Scientist: A phenylalanine on a helix of the target, a DUF924 domain-containing protein, meets both CDR2 and CDR3 of our nanobody.

The target sequence is: MSDVIERVLGFWFLPPEKTDADAAREIWFTSDPEFDCEVAERFMADYKKARRCRYDDLGQTAIGSVVLVIMLDQFPRNLFRGSAQAFATDARAREVADRALANGFDRELGTWQRMFLYLPFEHSEGFADQERSVALFTELGHAETLKYAISHRDIIQQFGRFPTRNAALGRINTAEERKFLKDFSEF

The starting binder is: QVQLQESGGGLVQPGSSLRLSCAASGFTFSDYDMHWVRQAPGKGPEWVSSILSIFGAKNYATSVKGRFSISRDNPSKTLYLQMNSLRPEDSAVYYCAAGKFDFFNDGLGRLDYRGQGTQVTVSS

Computed backbone of the complex, before any changes:
Amino acid sequence: MSDVIERVLGFWFLPPEKTDADAAREIWFTSDPEFDCEVAERFMADYKKARRCRYDDLGQTAIGSVVLVIMLDQFPRNLFRGSAQAFATDARAREVADRALANGFDRELGTWQRMFLYLPFEHSEGFADQERSVALFTELGHAETLKYAISHRDIIQQFGRFPTRNAALGRINTAEERKFLKDFSEF
Amino acid sequence: QVQLQESGGGLVQPGSSLRLSCAASGFTFSDYDMHWVRQAPGKGPEWVSSILSIFGAKNYATSVKGRFSISRDNPSKTLYLQMNSLRPEDSAVYYCAAGKFDFFNDGLGRLDYRGQGTQVTVSS
Repeated sequence: MSDVIERVLGFWFLPPEKTDADAAREIWFTSDPEFDCEVAERFMADYKKARRCRYDDLGQTAIGSVVLVIMLDQFPRNLFRGSAQAFATDARAREVADRALANGFDRELGTWQRMFLYLPFEHSEGFADQERSVALFTELGHAETLKYAISHRDIIQQFGRFPTRNAALGRINTAEERKFLKDFSEF
Repeated sequence: QVQLQESGGGLVQPGSSLRLSCAASGFTFSDYDMHWVRQAPGKGPEWVSSILSIFGAKNYATSVKGRFSISRDNPSKTLYLQMNSLRPEDSAVYYCAAGKFDFFNDGLGRLDYRGQGTQVTVSS
């Protein structure tokens, strides 16, 4: 097992012998600056390698595919909050996930590894990818994550893109997107 | 009809504790991320805390982290905020809100429903 696989798995997931392997890790759904700093300290160099296709051979195995997807899909969201860079490698994460699924690699994985393998489709602004996301999360059988997948699909069905990314991507909101976008300042 | 009704506010001394409640009806409570937002006189709204439908994941504003604890009880459709070590700067109207919140940087939180608020006053 390559050094980067062990480092990413040990950081992102709890060690198998300490907890239920399928136990959810709350931090994945928390915006925590200390955690983001730790991702940067440990994995910025690895992300740059992954972005430059230096880790593509990881996609030859089920576990390697999950690790590569986490590096391309998840780490940028921790490293580059509020920036277009957070989304810059989303398409490549989808390619890795697509090949992993074509090889049946998800059948070798636990629930949460499968969730991260499927997330690149949920993060896509393509409607076909969103339909695939809902199907994959339906098959996963975890009701909470399916709700998020359906919500993302519905947004793409309505707007063809995620309006919430417009500021970071320098895209101008439509009138309907401005109506959709609400934040706490509109109390 | 959707309703969010906050309660548990009051006038307290610094260092005191209060527990806020929010009773929800008219929507599938367990499907929603839930939030506390506060607004002090002459200031804009300030996000305080969120608890997601997924895993009950909790988020706190830096100003309250370590002092406040958010929780939810899905069977009773109730959201809670335990506020410890209250300070005069915590004085505000506290609002309960429901919406989907995207912590993967795919977008800002979206508020579908909000309550009428409960007053918390911490006087020195």

Numbering runs sequentially along each chain.

Colleague: Every structure and outcome here is a computed prediction, unchecked by experiment. Mutations are always in the binder, and the partners they touch are the target's.

Scientist: In CDR3, D106 forms a salt bridge with target R77. Does binding get worse or better with D106E?

Colleague: Most likely neither, by prediction. The longer E106 rests against target F87 instead, suggesting the bridge is dispensable. The start remains the running best.

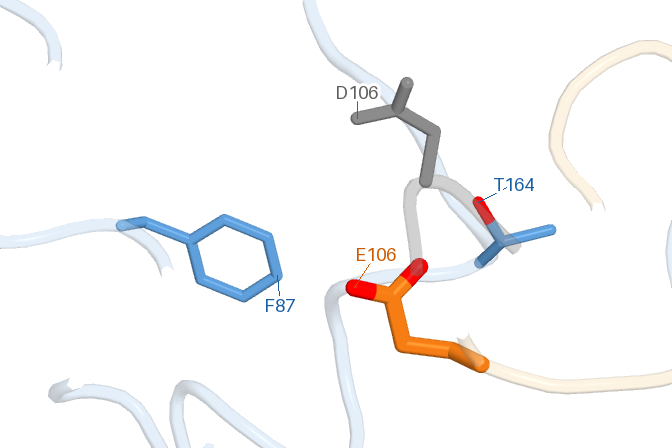
D106E near target F87 and T164, with the old side chain gray, the new orange and target residues blue. Here and below, any dashes link polar atoms that lie close in one sampled model; the description keeps to bonds found in a majority of the models.

Scientist: CDR2's F55 contacts target A24, F29 and W112. In CDR3, F103 touches F29 and S31, N105 grazes R77, R81 and F87, and D106 pairs with R77. Does F55P+F103P+N105G+D106E compromise recognition?

Colleague: Yes, predicted recognition suffers badly, and no reliable pose emerges. Two prolines and a glycine may alter the loop shapes.

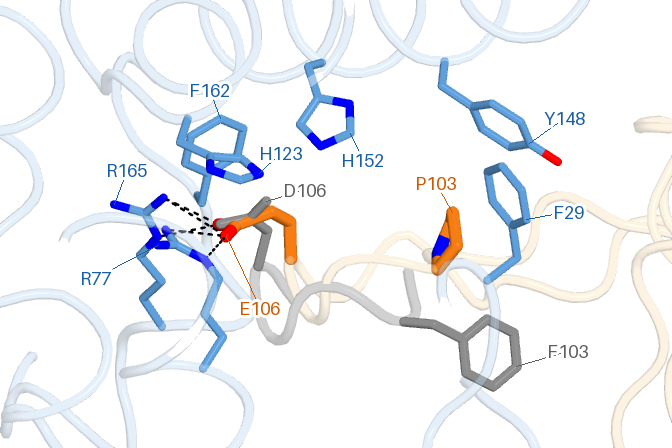
D106E and F103P, with target F29, R77, H123 and Y148.

Scientist: CDR1's D33 hydrogen-bonds to target Y148, while N105 skims R77, R81 and F87. Would you expect D33W+N105Y to destabilise the complex?

Colleague: Yes, severe destabilisation is predicted, with the binder's placement uncertain. Tryptophan cannot accept a hydrogen bond as aspartate does, though either mutation could be responsible.

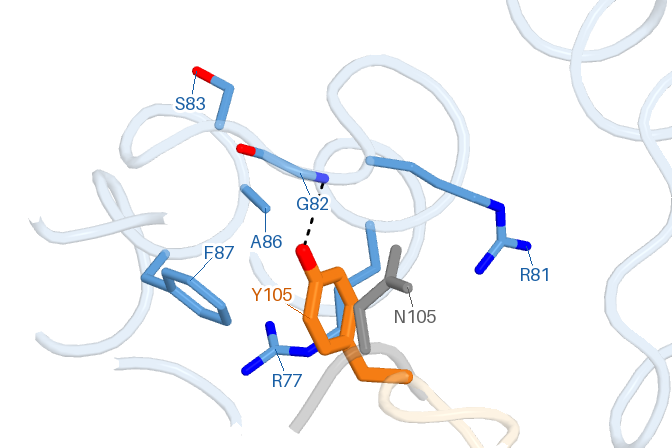
N105Y, with target R77, R81 and F87.

Scientist: F103 lies against target F29 and S31. What does F103P alone do to binding?

Colleague: Nothing notable; predicted binding holds steady. Proline still touches F29, so the binder's aromatic ring seems unnecessary here.

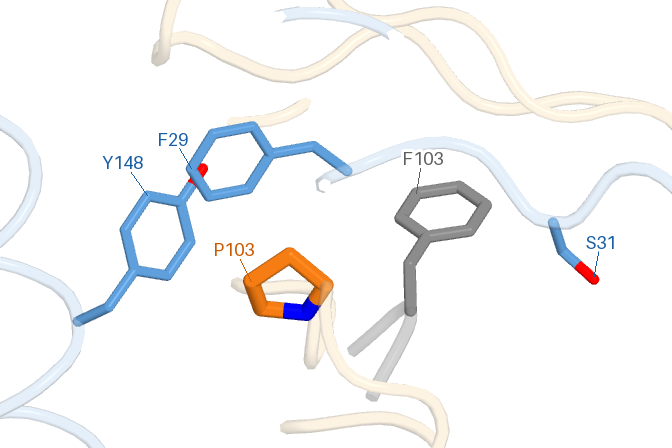
F103P, with target F29, S31 and Y148.

Scientist: In CDR3, F101 touches target F184, G107 grazes T164, and L111 meets F184 and F187. F104 contacts F29, Q74, L119 and H123, with a backbone hydrogen bond to R77. What is your verdict on F101W+F104L+G107Y+L111Q?

Colleague: Neutral; computed binding is flat. W101 meets target F187, Q111 meets D183 and F184, and Y107 finds no steady partner. L104 sits against W28, F29, F116 and L119, perhaps making up for the lost ring.

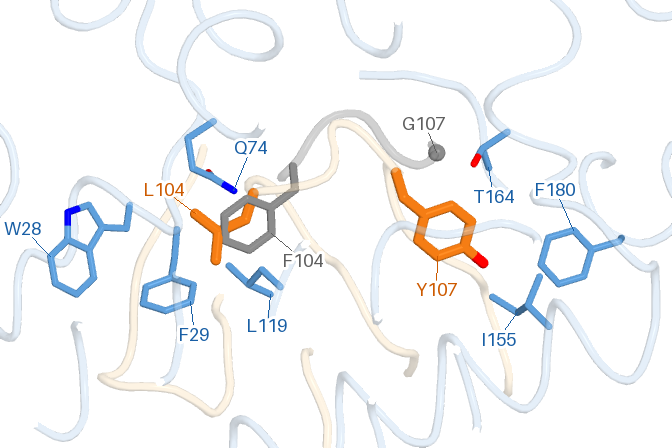
F104L and G107Y, with target W28, F29, L119 and T164.

Scientist: Does binding get worse or better with D33I, which replaces the aspartate bonded to target Y148?

Colleague: Worse, the predictions say, and the pose is unresolved. Isoleucine's side chain cannot hydrogen-bond, which suggests this polar link matters.

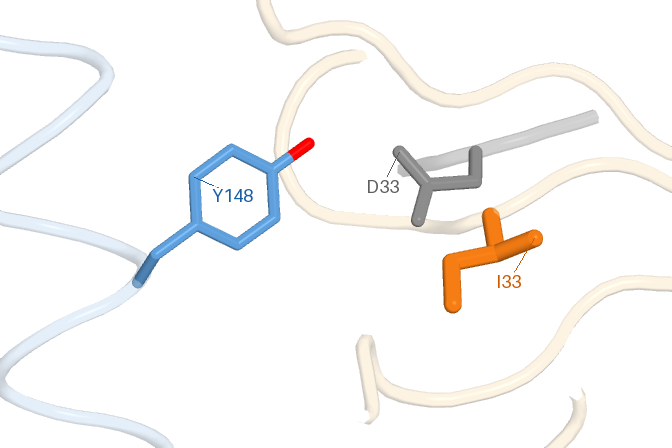
D33I, with target Y148.

Scientist: F55 covers target A24, F29 and W112, and N105 brushes R77, R81 and F87. Does F55D+N105E compromise recognition?

Colleague: Yes, modelled recognition drops sharply, leaving no trustworthy pose. Putting a carboxylate on that hydrophobic patch is plausibly costly, but N105E may contribute.

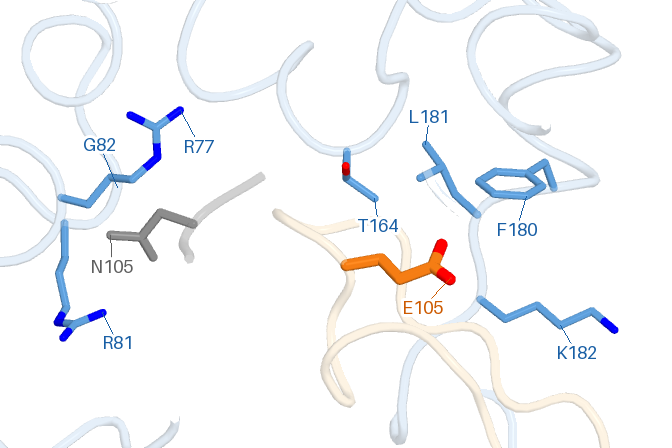
N105E, with target R77, R81, T164 and K182.

Scientist: Would you expect F55L, on that same patch of A24, F29 and W112, to destabilise the complex?

Colleague: No, it is predicted to stabilise it, and this mutant becomes the running best. L55 touches target A24, E26 and F29 and makes a backbone hydrogen bond to E144, while binder S53 loses its bond to E144. A smaller hydrophobic side chain may let CDR2 settle more comfortably.

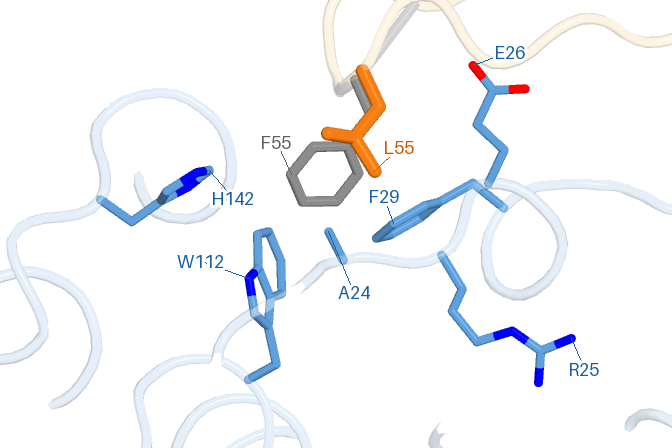
F55L, with target A24, E26, F29 and W112.

Scientist: S53 now only grazes target E144 and Y148, and F101 rests on F184. What does S53I+F101W do to binding?

Colleague: It strengthens predicted binding, and both mutations carry forward. I53 lies against target K147 and Y148, with a backbone hydrogen bond to Y148, which W101 only brushes. The added nonpolar contact at 53 is a plausible reason, though neither mutation is tested alone.

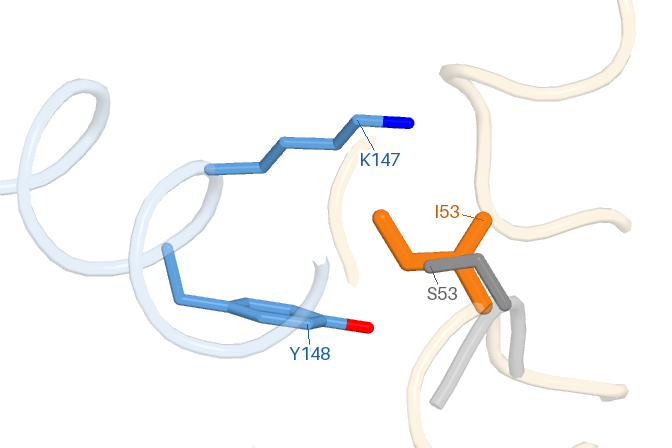
S53I, with target K147 and Y148.

Scientist: D106 has no steady partner in this running best. What verdict would you give D106E here?

Colleague: Neutral; predicted binding is level, so it is not kept. E106 hardly reaches target R77, so neither acid seems to contribute much.

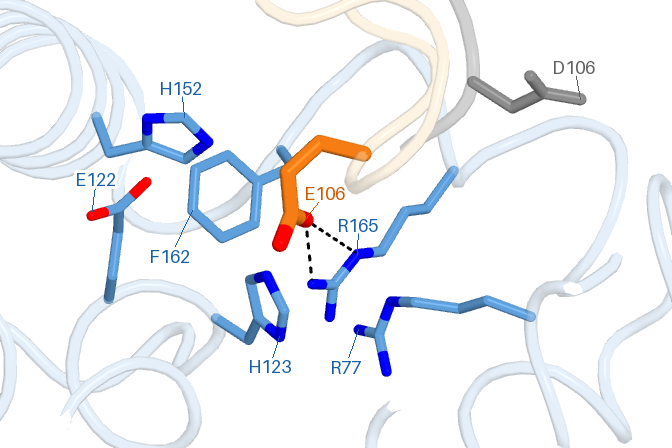
D106E, with target R77, H123 and R165.

Scientist: CDR3's L108 lightly touches target F184. Is binding worse or better with L108Y?

Colleague: Neither, as modelled, and leucine stays. Y108 merely skims target T164, apparently trading one marginal contact for another.

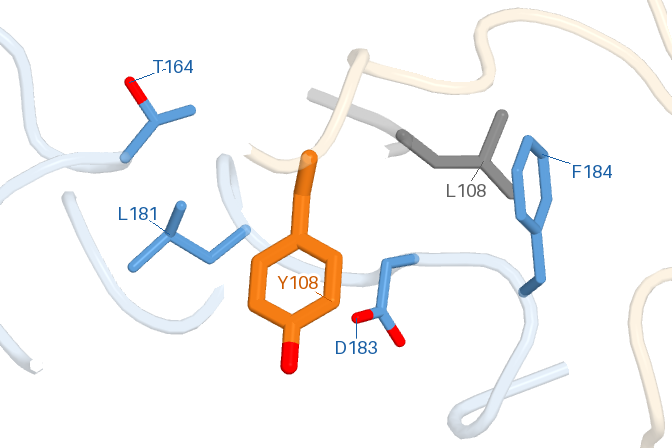
L108Y, with target T164 and F184.

Scientist: D33 both touches and hydrogen-bonds to target Y148, and CDR3's K100 grazes S151. Does D33W+K100N compromise recognition?

Colleague: Yes, predicted recognition is heavily compromised, with no dependable pose. K100N is not isolated, but every mutant replacing D33 has fared worse, suggesting Y148 suits a small polar partner there.

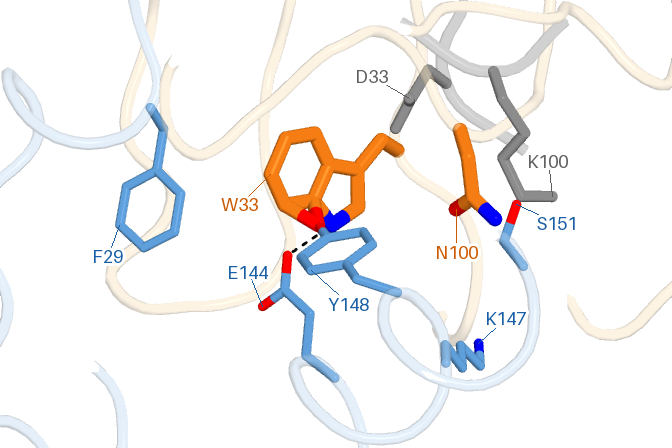
D33W and K100N, with target K147, Y148 and S151.

Scientist: CDR2's I54 sits among target F29, W112, E144 and Y148, with a backbone hydrogen bond to Y148. G56 just reaches E26. Would you expect I54Y+G56R to destabilise the complex?

Colleague: Yes, the computed complex is far less stable. Y54 keeps those neighbours and adds target M115, H142 and T145, but loses the hydrogen bond, while R56 only skims E26. Extra contact need not mean better fit: the ring may crowd the site, or the loop may need glycine's flexibility.

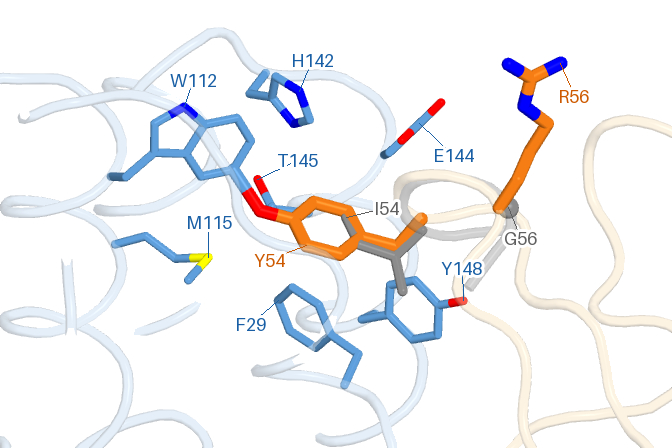
I54Y and G56R, with target F29, W112, M115 and Y148.

Scientist: L55 now contacts target A24, F29 and W112 and keeps its backbone bond to E144. F103 brushes F29, R81 and Y148. What does L55P+F103P do to binding?

Colleague: It greatly weakens predicted binding. P55 touches only target E144, P103 touches F29, and binder K58 loses its backbone bond to E26. Since F103P was tolerated in the starting design, suspicion falls on P55, which leaves the hydrophobic patch and has no backbone NH to donate.

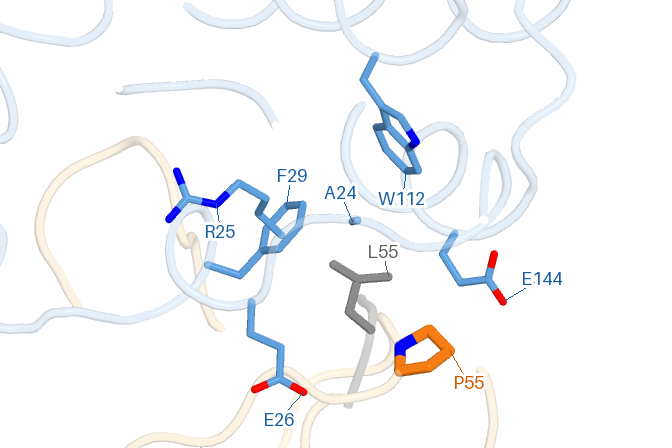
L55P, with target A24, F29, W112 and E144.

Scientist: CDR1's H35 grazes target F184, and F104 touches L119. I53 meets K147, I54 meets F29, W112 and E144, and both touch and bond to Y148. What is your verdict on H35Y+I53W+I54W+F104D?

Colleague: Very unfavourable; predicted binding falls steeply, and the binder cannot be placed reliably. Adjacent tryptophans may overfill the space around Y148, though four simultaneous mutations obscure the cause.

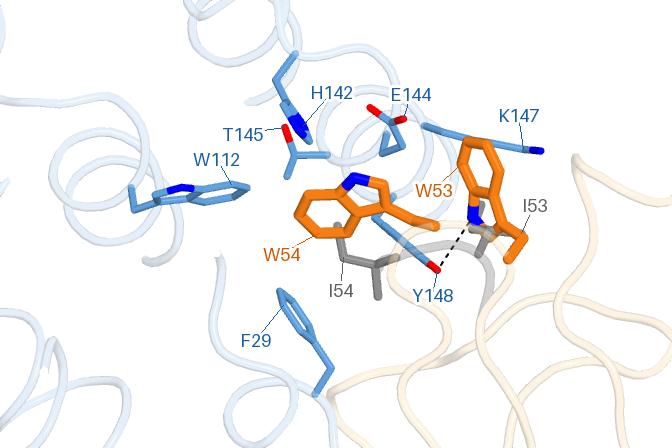
I53W and I54W, with target F29, W112, K147 and Y148.

Scientist: CDR1's S30 skims target K147. In CDR3, F104 touches L119, G109 brushes T164 and K182, and R110 lies on F180. Does binding get worse or better with S30F+F104K+G109L+R110S?

Colleague: Better, by prediction, and all four join the running best. K104 lies along target R77 and hydrogen-bonds to N78, despite R81's like charge nearby. L109 meets target S151 and H152, while F30 and S110 make only glancing contacts. CDR3 may gain new anchors, but no single mutation can take the credit.

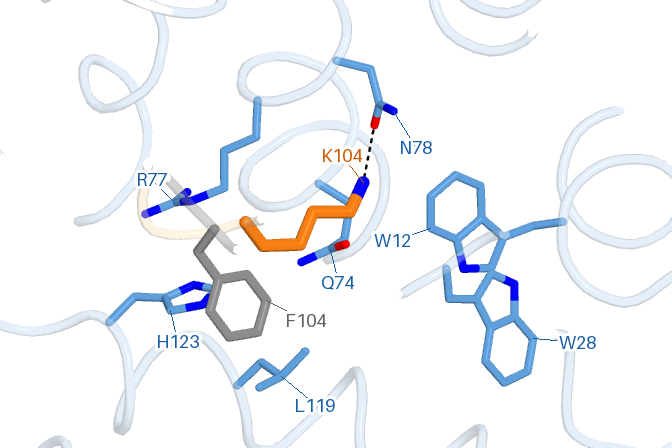
F104K, with target R77, N78 and L119.

Scientist: I53 contacts target K147 and Y148, K104 holds R77 and N78, N105 now hydrogen-bonds to R165, and L109 meets S151 and H152. Does I53S+K104F+N105F+L109G compromise recognition?

Colleague: Yes, computed recognition is much poorer. F104 rests on target F87, the other three scarcely touch the target, and binder D102 swaps its hydrogen bond from H152 to T164. Losing packing and polar anchors together probably outweighs the contacts gained.

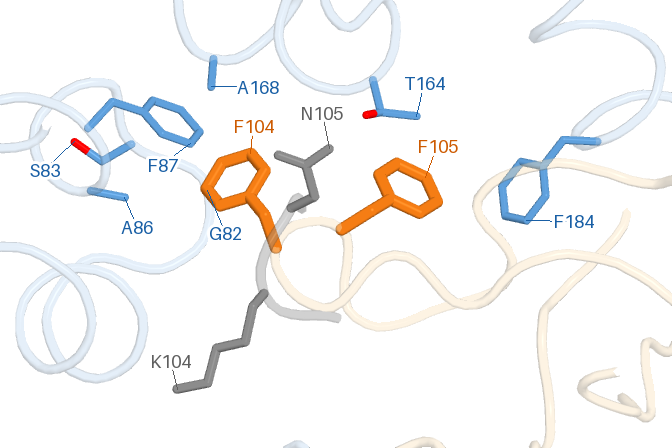
K104F and N105F, with target F87, T164 and F184.

Scientist: In CDR2, A57 touches target E26, while N59 touches T30 and hydrogen-bonds to the backbone of F29 and S31. K104 and N105 bond to N78 and R165 respectively. Would you expect A57S+N59S+K104N+N105S to destabilise the complex?

Colleague: Yes, a large loss of stability is predicted. S57 and S59 still touch E26 and T30, N104 bonds to target H123, and S105 grazes T164. The hydrogen bonds you list all disappear, perhaps because the shorter side chains cannot reach.

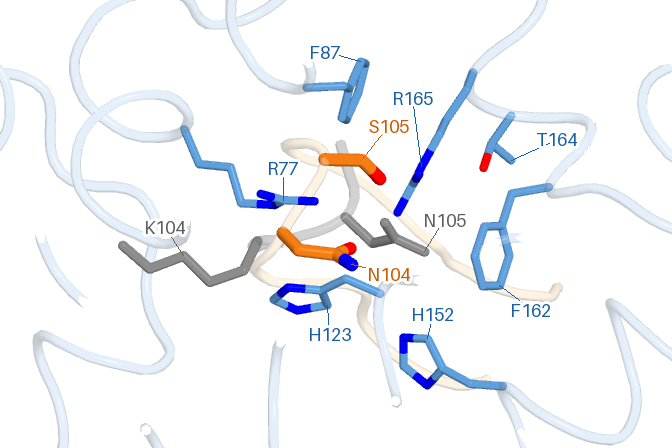
K104N and N105S, with target R77, H123, T164 and R165.

Scientist: Which design ranks highest overall?

Colleague: The one carrying S30F+S53I+F55L+F101W+F104K+G109L+R110S. It is predicted to bind far better than the start, with a confidently modelled interface.

Its sequence is: QVQLQESGGGLVQPGSSLRLSCAASGFTFFDYDMHWVRQAPGKGPEWVSSILIILGAKNYATSVKGRFSISRDNPSKTLYLQMNSLRPEDSAVYYCAAGKWDFKNDGLLSLDYRGQGTQVTVSS

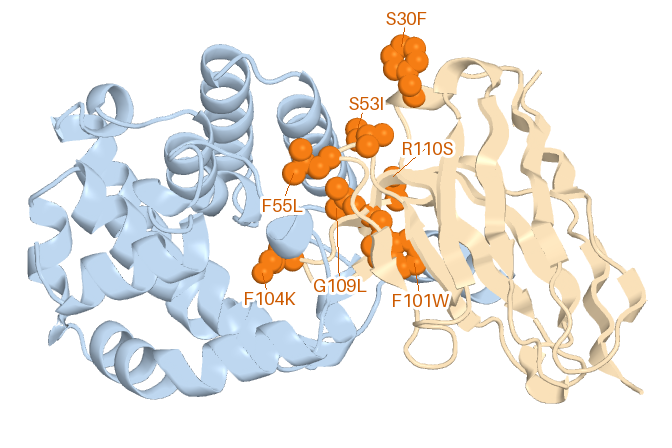
The whole final complex, target pale blue and binder pale orange, with side chains that differ from the start as orange spheres.

Scientist: So what does this target want from a binder?

Colleague: The predictions favour medium-sized aliphatic side chains at binder positions 52 to 55, covering target A24, F29, W112 and Y148. Around them they favour polar anchors: D33 bonded to target Y148, D31 paired with K147, and N59 reaching the backbone of F29 and S31.

In CDR3, the favoured combination has D102, K104 and N105 hydrogen-bonding to target H152, N78 and R165 respectively, with L109 against S151 and H152. Hydrophobic binder residues L108 and L111, with framework V37, P45 and Y95, cover target F184 and F187. Binder positions 103, 106 and 108 tolerate the single substitutions tried.

The predictions argue against hydrophobic replacements for D33. On the evidence of combined mutants, they also disfavour proline or aspartate at 55, large aromatics at 54, and shortening the polar side chains at 59, 104 and 105.